# Editing a minibinder against an iron-sulfur cluster carrier protein

The target was an iron-sulfur cluster carrier protein from Pseudomonadota.

Target sequence: MNNTINKPIIIAHKVKNGLKRISSIKNIIAITSGKGGVGKSTTALNLAIAMGGLGAKVGILDADIYGPSLPILVGAKDYKPAVSENNCFVPLDKFGIKVMSFGFLVDSKTATIWRGAMVNKALNQLLNDTEWDELDYLFVDMPPGTGDIHLTMAQTIPLTATIVVTTPQDIALLDVGKSINMFHKLDIPCLGVVENMSTHICENCGHESDIFGFGGNTRLKNEYNLDLLAKLPLNLAICQHSDRGEPIVLKENSIANIYKTLAHNTHQQISLLPKDHSNSLSGVKVVVR

Starting binder: MSKTTKLIIRFFENVLSRTEKEIKEARKALDLGEVSEEVPELLEEDADFLKMIIKKIKEEAAN

Backbone model:
């Protein structure tokens, strides 16, 4: 098989009217959740690494300000960015992706509470002050919750789309619906939902069981016309690899394959979005006679 | 002071500068009755926090 023919073709997709894409980044995908503790950052990192494994140029930005987790998750808590010739931060290059976090700029022991609208200004500043070097996708690991911070981010950051990470119990709750509705009002599509801690896979026989019930997925489809992008099992190995800075997607196992399928499905859903023709090969017309 | 530390200071100084501009705009909007007192007050708290961060980074770099 010729691997160069099989690389995904990734183009820039439409962003909210009035916003300008960052020229070094084709698509920015916000990873959101209604609350903390749902495994959002772990999911975002493993998805980003899996997407890079498909041949995409991928970055991830840790915007979870009240507890930046990405430096620990990538095993680089002491990384200090170098300065590029363009006077930008050099992101960490690890696992085949570019990694940036507010946690790289300040010591975690001296980290203080980020407040108010400062989060959005700092995020926009960091997006522009980082040497991304031509990305197909940048995944932004958003702060948990919904509110004015997320509304301002959606109004100021040229987001292509969102993905919501949640649990079975939270799917039927208002927290998920508020986030979906907020982004939809701003014309930012949601690609779908990742249901974390959804099932248990028996290690002896491979049987999959739904730990938390079946009804949440139906409500999501009926109320919001959204499908699941993935169901991630409740599995201790995911947590153990995260704590060691060794993302589980790097392993050859069934859990890693779920993240690889999630990456494929995410790419497919993005490919269905309206294209950004502002940077296309304007003036080139194929005439069929 | 390292190039990295200088860039980190400049990063927070740029965020502070934008915050200070927003305070001026919010104070004007308050005078016109378009926003509540809480809007510029929260921004002023953000500016004070940013000044503290910048001060700490400069102090650590001095030693």
């Amino acid at each position: 098989m010729n691997n160069t023919i099989n690389k995904p073709i990734i183009i820039a997709h439409k962003v909210k009217n009035g916003l300008k894409r960052i020229s070094s980044i084709k698509n920015i995908i916000a990873i959101t959740s209604g609350k903390g503790g749902v495994g959002k950052s772990t999911t975002a990192l493993n998805l980003a690494i899996a997407m890079g494994g498909l041949g995409a140029k991928v970055g991830i930005l840790d915007a979870d300000i009240y507890g930046p987790s990405l430096p620990i998750l990538v095993g680089a808590k002491d990384y200090k960015p170098a300065v590029s010739e363009n006077n930008c931060f050099v992101p960490l290059d690890k696992f085949g992706i570019k990694v940036m976090s507010f946690g790289f700029l300040v010591d975690s022991k001296t980290a203080t509470i980020w407040r108010g609208a400062m989060v959005n200004k700092a995020l926009n500043q960091l997006l522009n002050d980082t040497e991304w070097d031509e990305l197909d996708y940048l995944f932004v690991d958003m702060p948990p919750g919904t509110g004015d911070i997320h509304l301002t981010m959606a109004q100021t950051i040229p987001l292509t789309a969102t993905i919501v990470v949640t649990t079975p119990q939270d799917i039927a709750l208002l927290d998920v619906g508020k986030s979906i509705n907020m982004f939809h009002k701003l014309d930012i599509p949601c690609l779908g939902v990742v249901e974390n801690m959804s099932t248990h896979i028996c290690e002896n026989c491979g049987h999959e069981s739904d730990i938390f019930g079946f009804g949440g997925n139906t409500r999501l489809k009926n109320e919001y016309n959204l499908d699941l992008l993935a169901k991630l099992p409740l599995n201790l190995a995911i947590c153990q690899h995260s704590d060691r800075g060794e993302p589980i997607v790097l392993k050859e196992n069934s859990i890693a394959n779920i993240y690889k399928t999630l990456a494929h499905n995410t790419h497919q859903q993005i490919s269905l979005l309206p294209k950004d023709h502002s940077n296309s090969l304007s003036g080139v017309k194929v005439v069929v006679r | 002071m390292s190039k990295t530390t200088k860039l980190i200071i400049r990063f927070f100084e740029n965020v502070l500068s934008r915050t200070e501009k927003e305070i001026k705009e919010a104070r004007k909007a308050l005078d016109l009755g378009e926003v509540s007192e809480e809007v510029p007050e929260l921004l002023e708290e953000d500016a004070d926090f940013l000044k503290m961060i910048i001060k700490k980074i400069k102090e650590e770099a001095a030693n």

All structures and effects described here came from a prediction model, and real binding may differ.

## Step 1: Lys3→Glu/Glu59→Asp

If tested, Lys3→Glu/Glu59→Asp should come out about level with the starting binder, which remained the incumbent. In the binder's first helix, Glu3 lay against target Val83 as the lysine had, suggesting that charge mattered little there. Position 59, in the second helix, made no steady contact with either side chain.

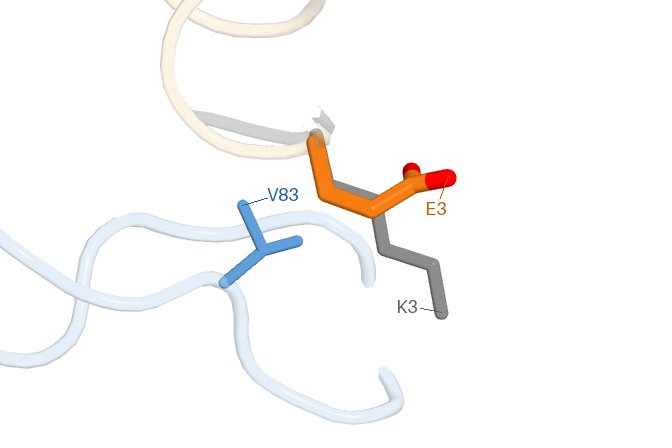
Lys3→Glu beside target Val83, with the old side chain gray, the new one orange and target residues blue. Only one of the repeated predictions is pictured each time, with dashes for its possible hydrogen bonds; some don't hold up in repeat predictions, and the text doesn't count them.

## Step 2: Ile8→Phe/Phe11→Trp

The model suggested that Ile8→Phe/Phe11→Trp left affinity far lower. Binder Ile8 had touched target Phe89 and Leu105, while Phe11 sat among those two and Ala122, Gln125 and Leu126. The variant could not be placed reliably; enlarging both neighbours may have overfilled this largely hydrophobic site.

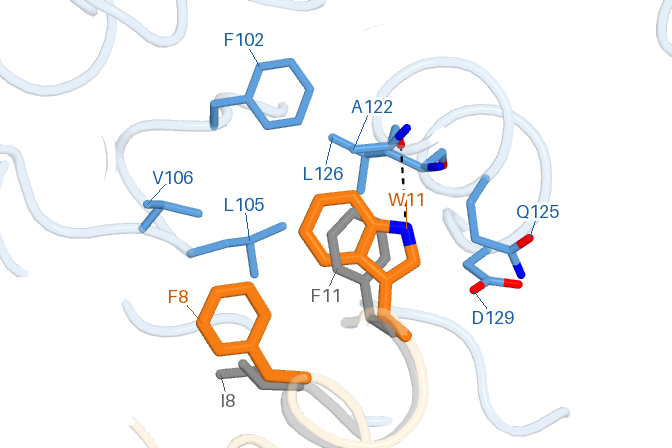
Ile8→Phe/Phe11→Trp with target Leu105, Ala122, Gln125 and Leu126.

## Step 3: Ile8→Trp/Phe49→Arg

Ile8→Trp/Phe49→Arg was expected to weaken the complex greatly. Binder Trp8 kept the isoleucine's partners, but Phe11 lost target Leu105. On the second helix, Phe49 had covered target Thr112, Trp114 and Met118; the arginine instead met Ile113, Arg115 and Met118. Repulsion from Arg115 and crowding at position 8 were both plausible costs.

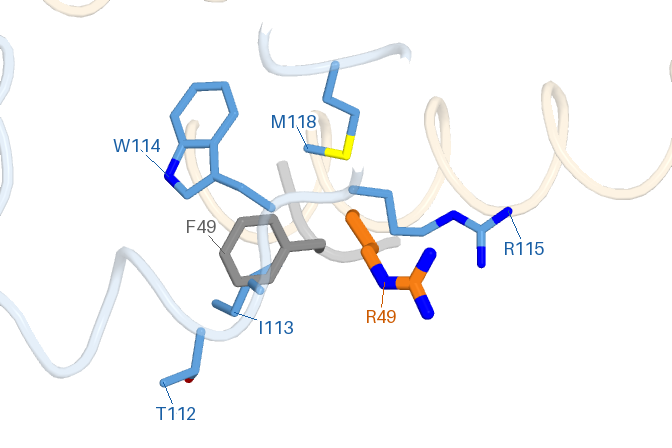
Phe49→Arg with target Thr112 through Arg115 and Met118.

## Step 4: Thr19→Glu/Phe49→Ser

In a test, Thr19→Glu/Phe49→Ser should roughly match the incumbent. Binder Glu19 added a salt bridge to target Lys121, although Arg18 lost its hydrogen bond to that residue's backbone and Glu22 its packing there. Ser49 touched only target Arg115, while binder Met52 and Ile53 picked up target Ile113. The ring at 49 thus seemed replaceable, at least with these compensations.

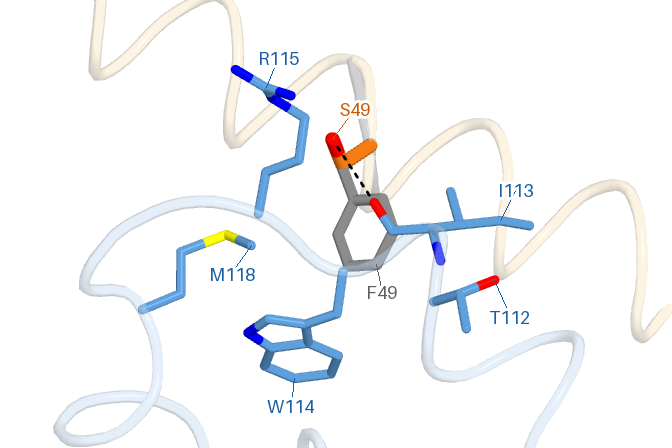
Phe49→Ser with target Ile113, Trp114, Arg115 and Met118.

## Step 5: Lys3→Arg/Arg18→Ala

The model put affinity after Lys3→Arg/Arg18→Ala about where it had been. Binder Arg3 stayed on target Val83 and added a hydrogen bond to the Ser84 backbone. Ala18 gave up the arginine's backbone hydrogen bond to target Lys121 and scarcely reached it. Either gain and loss cancelled, or neither counted for much.

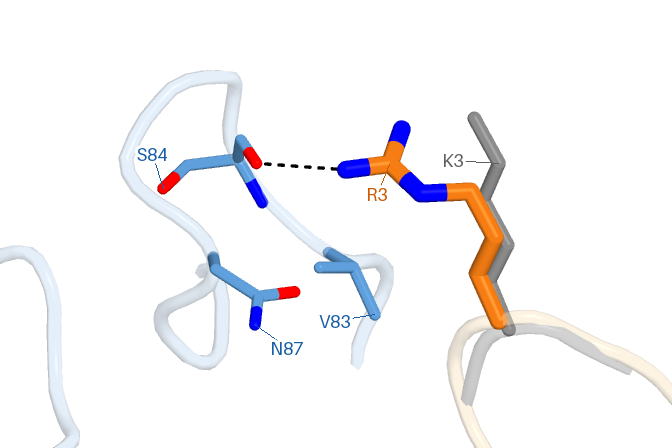
Lys3→Arg with target Val83, Ser84 and Asn87.

## Step 6: Phe11→Leu/Phe49→Trp

Phe11→Leu/Phe49→Trp was expected to leave the complex essentially unchanged in strength. Binder Leu11 retained target Gln125 and Leu126, and traded Phe89, Leu105 and Ala122 for Phe102. Trp49 kept target Trp114 and Met118, exchanging Thr112 for Ile113. A branched hydrophobic residue could apparently serve at 11, at least alongside Trp49.

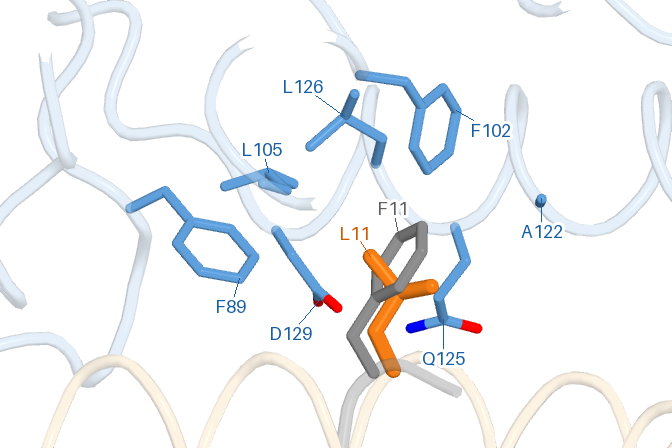
Phe11→Leu with target Phe89, Phe102, Gln125 and Leu126.

## Step 7: Glu22→Trp/Glu45→Ala

Put to the test, Glu22→Trp/Glu45→Ala should fall far behind the incumbent. Binder Glu22 had formed a salt bridge with target Lys121, whereas Glu45 had no steady partner. The model found no convincing binding mode. Losing the salt bridge to a bulky neutral ring was the likelier cause, though removing either acid could have mattered near target Lys121 and Arg115.

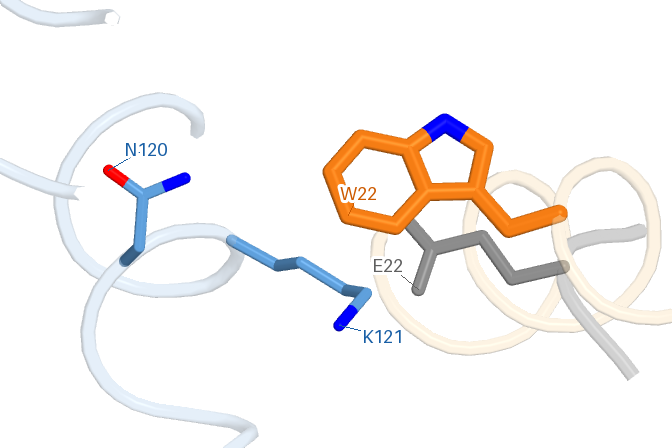
Glu22→Trp beside target Asn120 and Lys121.

## Step 8: Thr4→Phe/Phe12→Tyr

The model suggested that Thr4→Phe/Phe12→Tyr raised affinity, and this variant became the incumbent. Binder Thr4 had hydrogen-bonded to the backbone of target Pro81; Phe4 instead packed against Pro81, Phe89 and Leu105, while binder Ile8 and Phe11 let go of Leu105. Tyr12 kept target Trp114 but lost Val106. Burying more nonpolar surface at position 4 was an attractive explanation, but the tyrosine's share could not be separated.

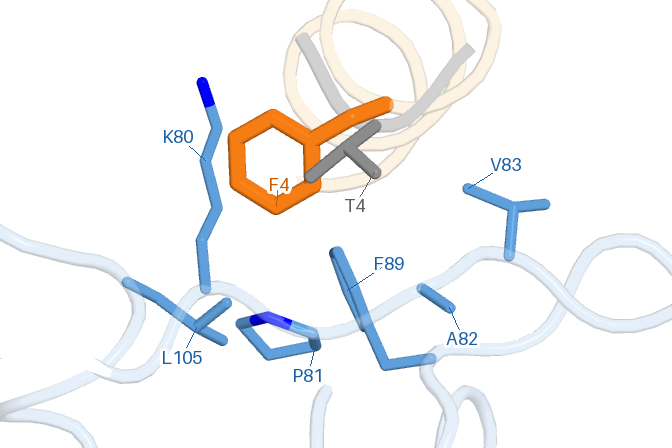
Thr4→Phe with target Pro81, Phe89 and Leu105.

## Step 9: Lys3→Glu/Phe4→Leu

Lys3→Glu/Phe4→Leu was expected to leave the complex about as strong as the new incumbent's, and was not kept. Binder Glu3 again rested on target Val83. Leu4 held target Pro81 and Phe89 and swapped Leu105 for Lys80, so this patch appeared to accept an aliphatic side chain as readily as a ring.

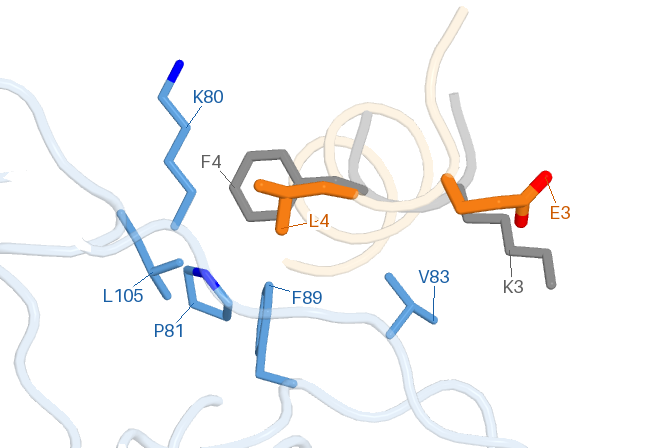
Lys3→Glu/Phe4→Leu with target Lys80, Pro81, Val83 and Phe89.

## Step 10: Phe11→Tyr/Phe49→Lys

If tested, Phe11→Tyr/Phe49→Lys should trail the incumbent badly. Binder Phe11 had nestled among target Phe89, Ala122, Gln125 and Leu126, and Phe49 against Ile113, Trp114 and Met118. With both rendered more polar, the placement became uncertain. Burying a hydroxyl costs its bonds to water, but this pair alone could not say which edit hurt.

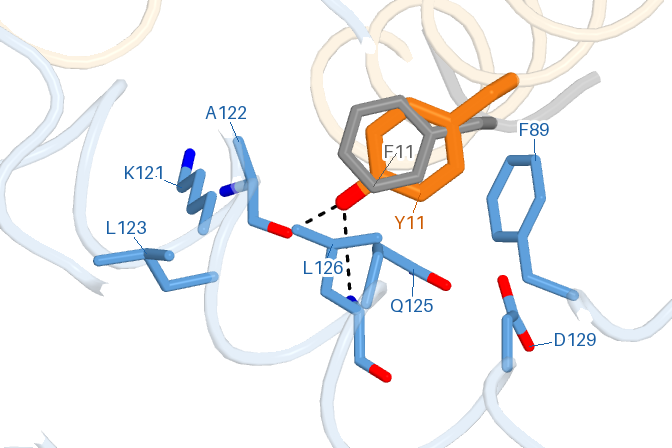
Phe11→Tyr with target Phe89, Ala122, Gln125 and Leu126.

## Step 11: Phe11→Met/Leu50→Glu

The model suggested much lower affinity for Phe11→Met/Leu50→Glu. Of the ring's target partners, binder Met11 retained only Gln125. Glu50 still touched target Met118, but now set a charge against a nonpolar side chain. Binder Val15, Thr19 and Glu22 also lost packing, which a new hydrogen bond from Thr19 to target Lys121 apparently could not offset.

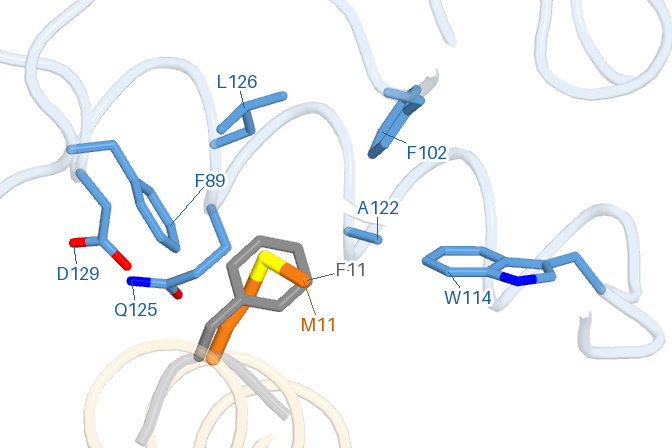
Phe11→Met with target Phe89, Ala122, Gln125 and Leu126.

## Step 12: Phe11→Tyr/Tyr12→Phe

Phe11→Tyr/Tyr12→Phe was expected to weaken the complex severely. The pair moved a hydroxyl from binder position 12, beside target Trp114, into the site around position 11, and no dependable pose emerged. Since the starting binder had docked with Phe12, suspicion fell mainly on Tyr11.

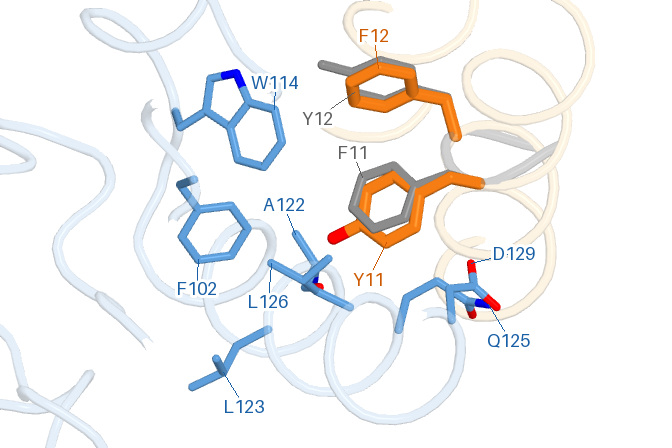
Phe11→Tyr/Tyr12→Phe laid onto the incumbent's pose, with target Trp114, Ala122 and Leu126.

## Step 13: Arg18→Tyr/Phe49→Gly

In a test, Arg18→Tyr/Phe49→Gly should finish well below the incumbent. Binder Tyr18 lay on target Lys121 as the arginine had, though Thr19 lost that contact. Gly49 abandoned target Trp114 and Met118 and only grazed Ile113. Serine had been tolerated here, so glycine's tendency to destabilize helices may have added to the loss; Tyr18 could not be excluded either.

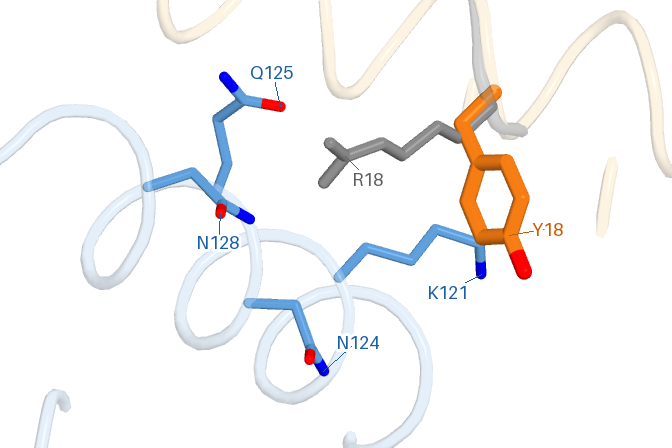
Arg18→Tyr with target Lys121, Asn124, Gln125 and Asn128.

## Step 14: Lys3→Leu/Leu42→Phe

The model suggested that Lys3→Leu/Leu42→Phe cut affinity sharply. Binder Leu3 stayed on target Val83. On the second helix, Phe42 hardly reached target Arg115, against which the leucine had packed, while binder Glu45 gained a salt bridge to it. These modest changes did not explain so large a drop.

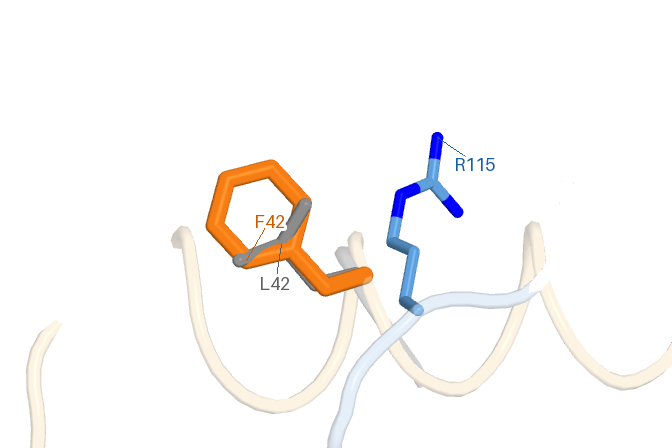
Leu42→Phe beside target Arg115.

## Step 15: Arg10→His/Phe11→Tyr

Arg10→His/Phe11→Tyr was expected to make the complex far weaker. Binder Arg10 had hydrogen-bonded to the backbone of target Asn87, a reach the shorter histidine might not manage. The variant could not be docked with confidence, as with both earlier Tyr11 designs.

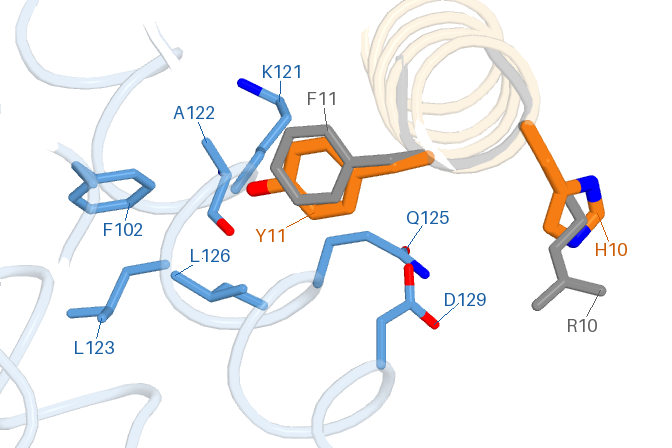
Arg10→His/Phe11→Tyr laid onto the incumbent's pose, with target Ala122, Gln125 and Leu126.

## Step 16: Phe4→Leu/Phe49→Lys

If tested, Phe4→Leu/Phe49→Lys should come out ahead, and it became the incumbent. Binder Leu4 again exchanged target Leu105 for Lys80 while keeping Pro81 and Phe89. Lys49 replaced the ring's packing with a hydrogen bond to the backbone of target Ile113, and binder Ile53 took over contact with Trp114. Leu4 had looked neutral alongside Glu3, which hinted that the lysine helped, without isolating it. The result also pointed to Tyr11 as the trouble in step 10.

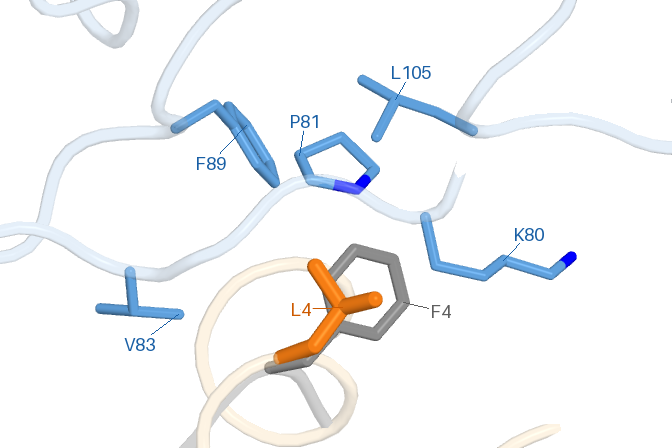
Phe4→Leu with target Lys80, Pro81, Phe89 and Leu105.

## Step 17: Phe11→Tyr/Asn14→Lys

The model suggested that Phe11→Tyr/Asn14→Lys lowered affinity, so the incumbent stood. Binder Tyr11 kept the phenylalanine's partners and hydrogen-bonded to the backbone of target Ala122. Lys14 stayed on target Gln125 and added a salt bridge to Asp129, while binder Arg10 lost its bond to target Asn87. The new polar contacts perhaps failed to repay that loss and the burial of the hydroxyl.

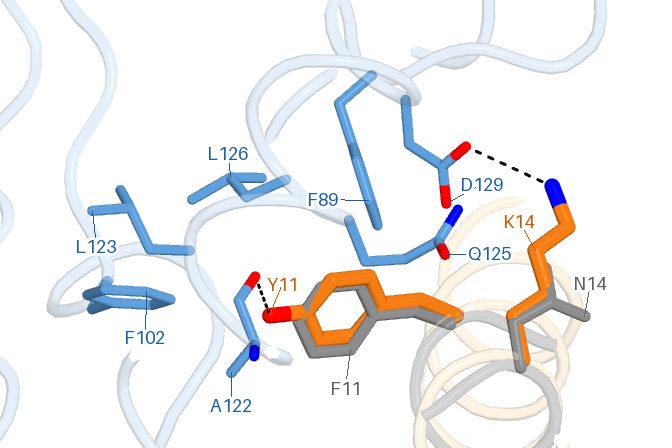
Phe11→Tyr/Asn14→Lys with target Ala122, Gln125, Leu126 and Asp129.

## The final design

The best design came from step 16 and carried Thr4→Leu/Phe12→Tyr/Phe49→Lys relative to the start. It was predicted to bind far better than the starting binder, with a confidently modelled interface.

Final binder: MSKLTKLIIRFYENVLSRTEKEIKEARKALDLGEVSEEVPELLEEDADKLKMIIKKIKEEAAN

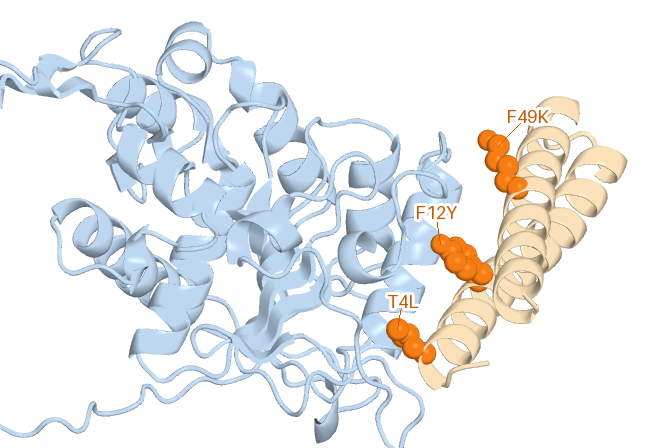
The final complex, with the target pale blue, the binder pale orange and side chains that differ from the start as orange spheres.

## What this target wants

The predictions favored a nonpolar ridge along the binder's first helix: leucine or phenylalanine at 4 against target Pro81 and Phe89, Leu7 and Ile8 on Phe89, and Phe11 among Phe89, Ala122, Gln125 and Leu126. Beside these, an aromatic residue at 12 covered target Trp114, and Val15 lay against Lys121 and Gln125. Leucine was the only replacement tolerated at 11.

Around this core, the favored design paired binder Glu22 with target Lys121 and Asp46 with Arg115, and bonded Arg10 to the Asn87 backbone. Its second helix set Leu42, Leu50 and Ile53 against target Arg115, Met118 and Trp114, respectively. Binder position 49 accepted varied side chains, with lysine bonded to the target Ile113 backbone in the best design, and position 3 took either charge.

The clearest thing to avoid was tyrosine at binder position 11, which was predicted to lose in every pairing. The predictions also disfavored designs with large rings at 8, 18, 22 or 42, tryptophan or methionine at 11, arginine or glycine at 49, or an acid at 50, though each of these came with a second edit that may have shared the blame.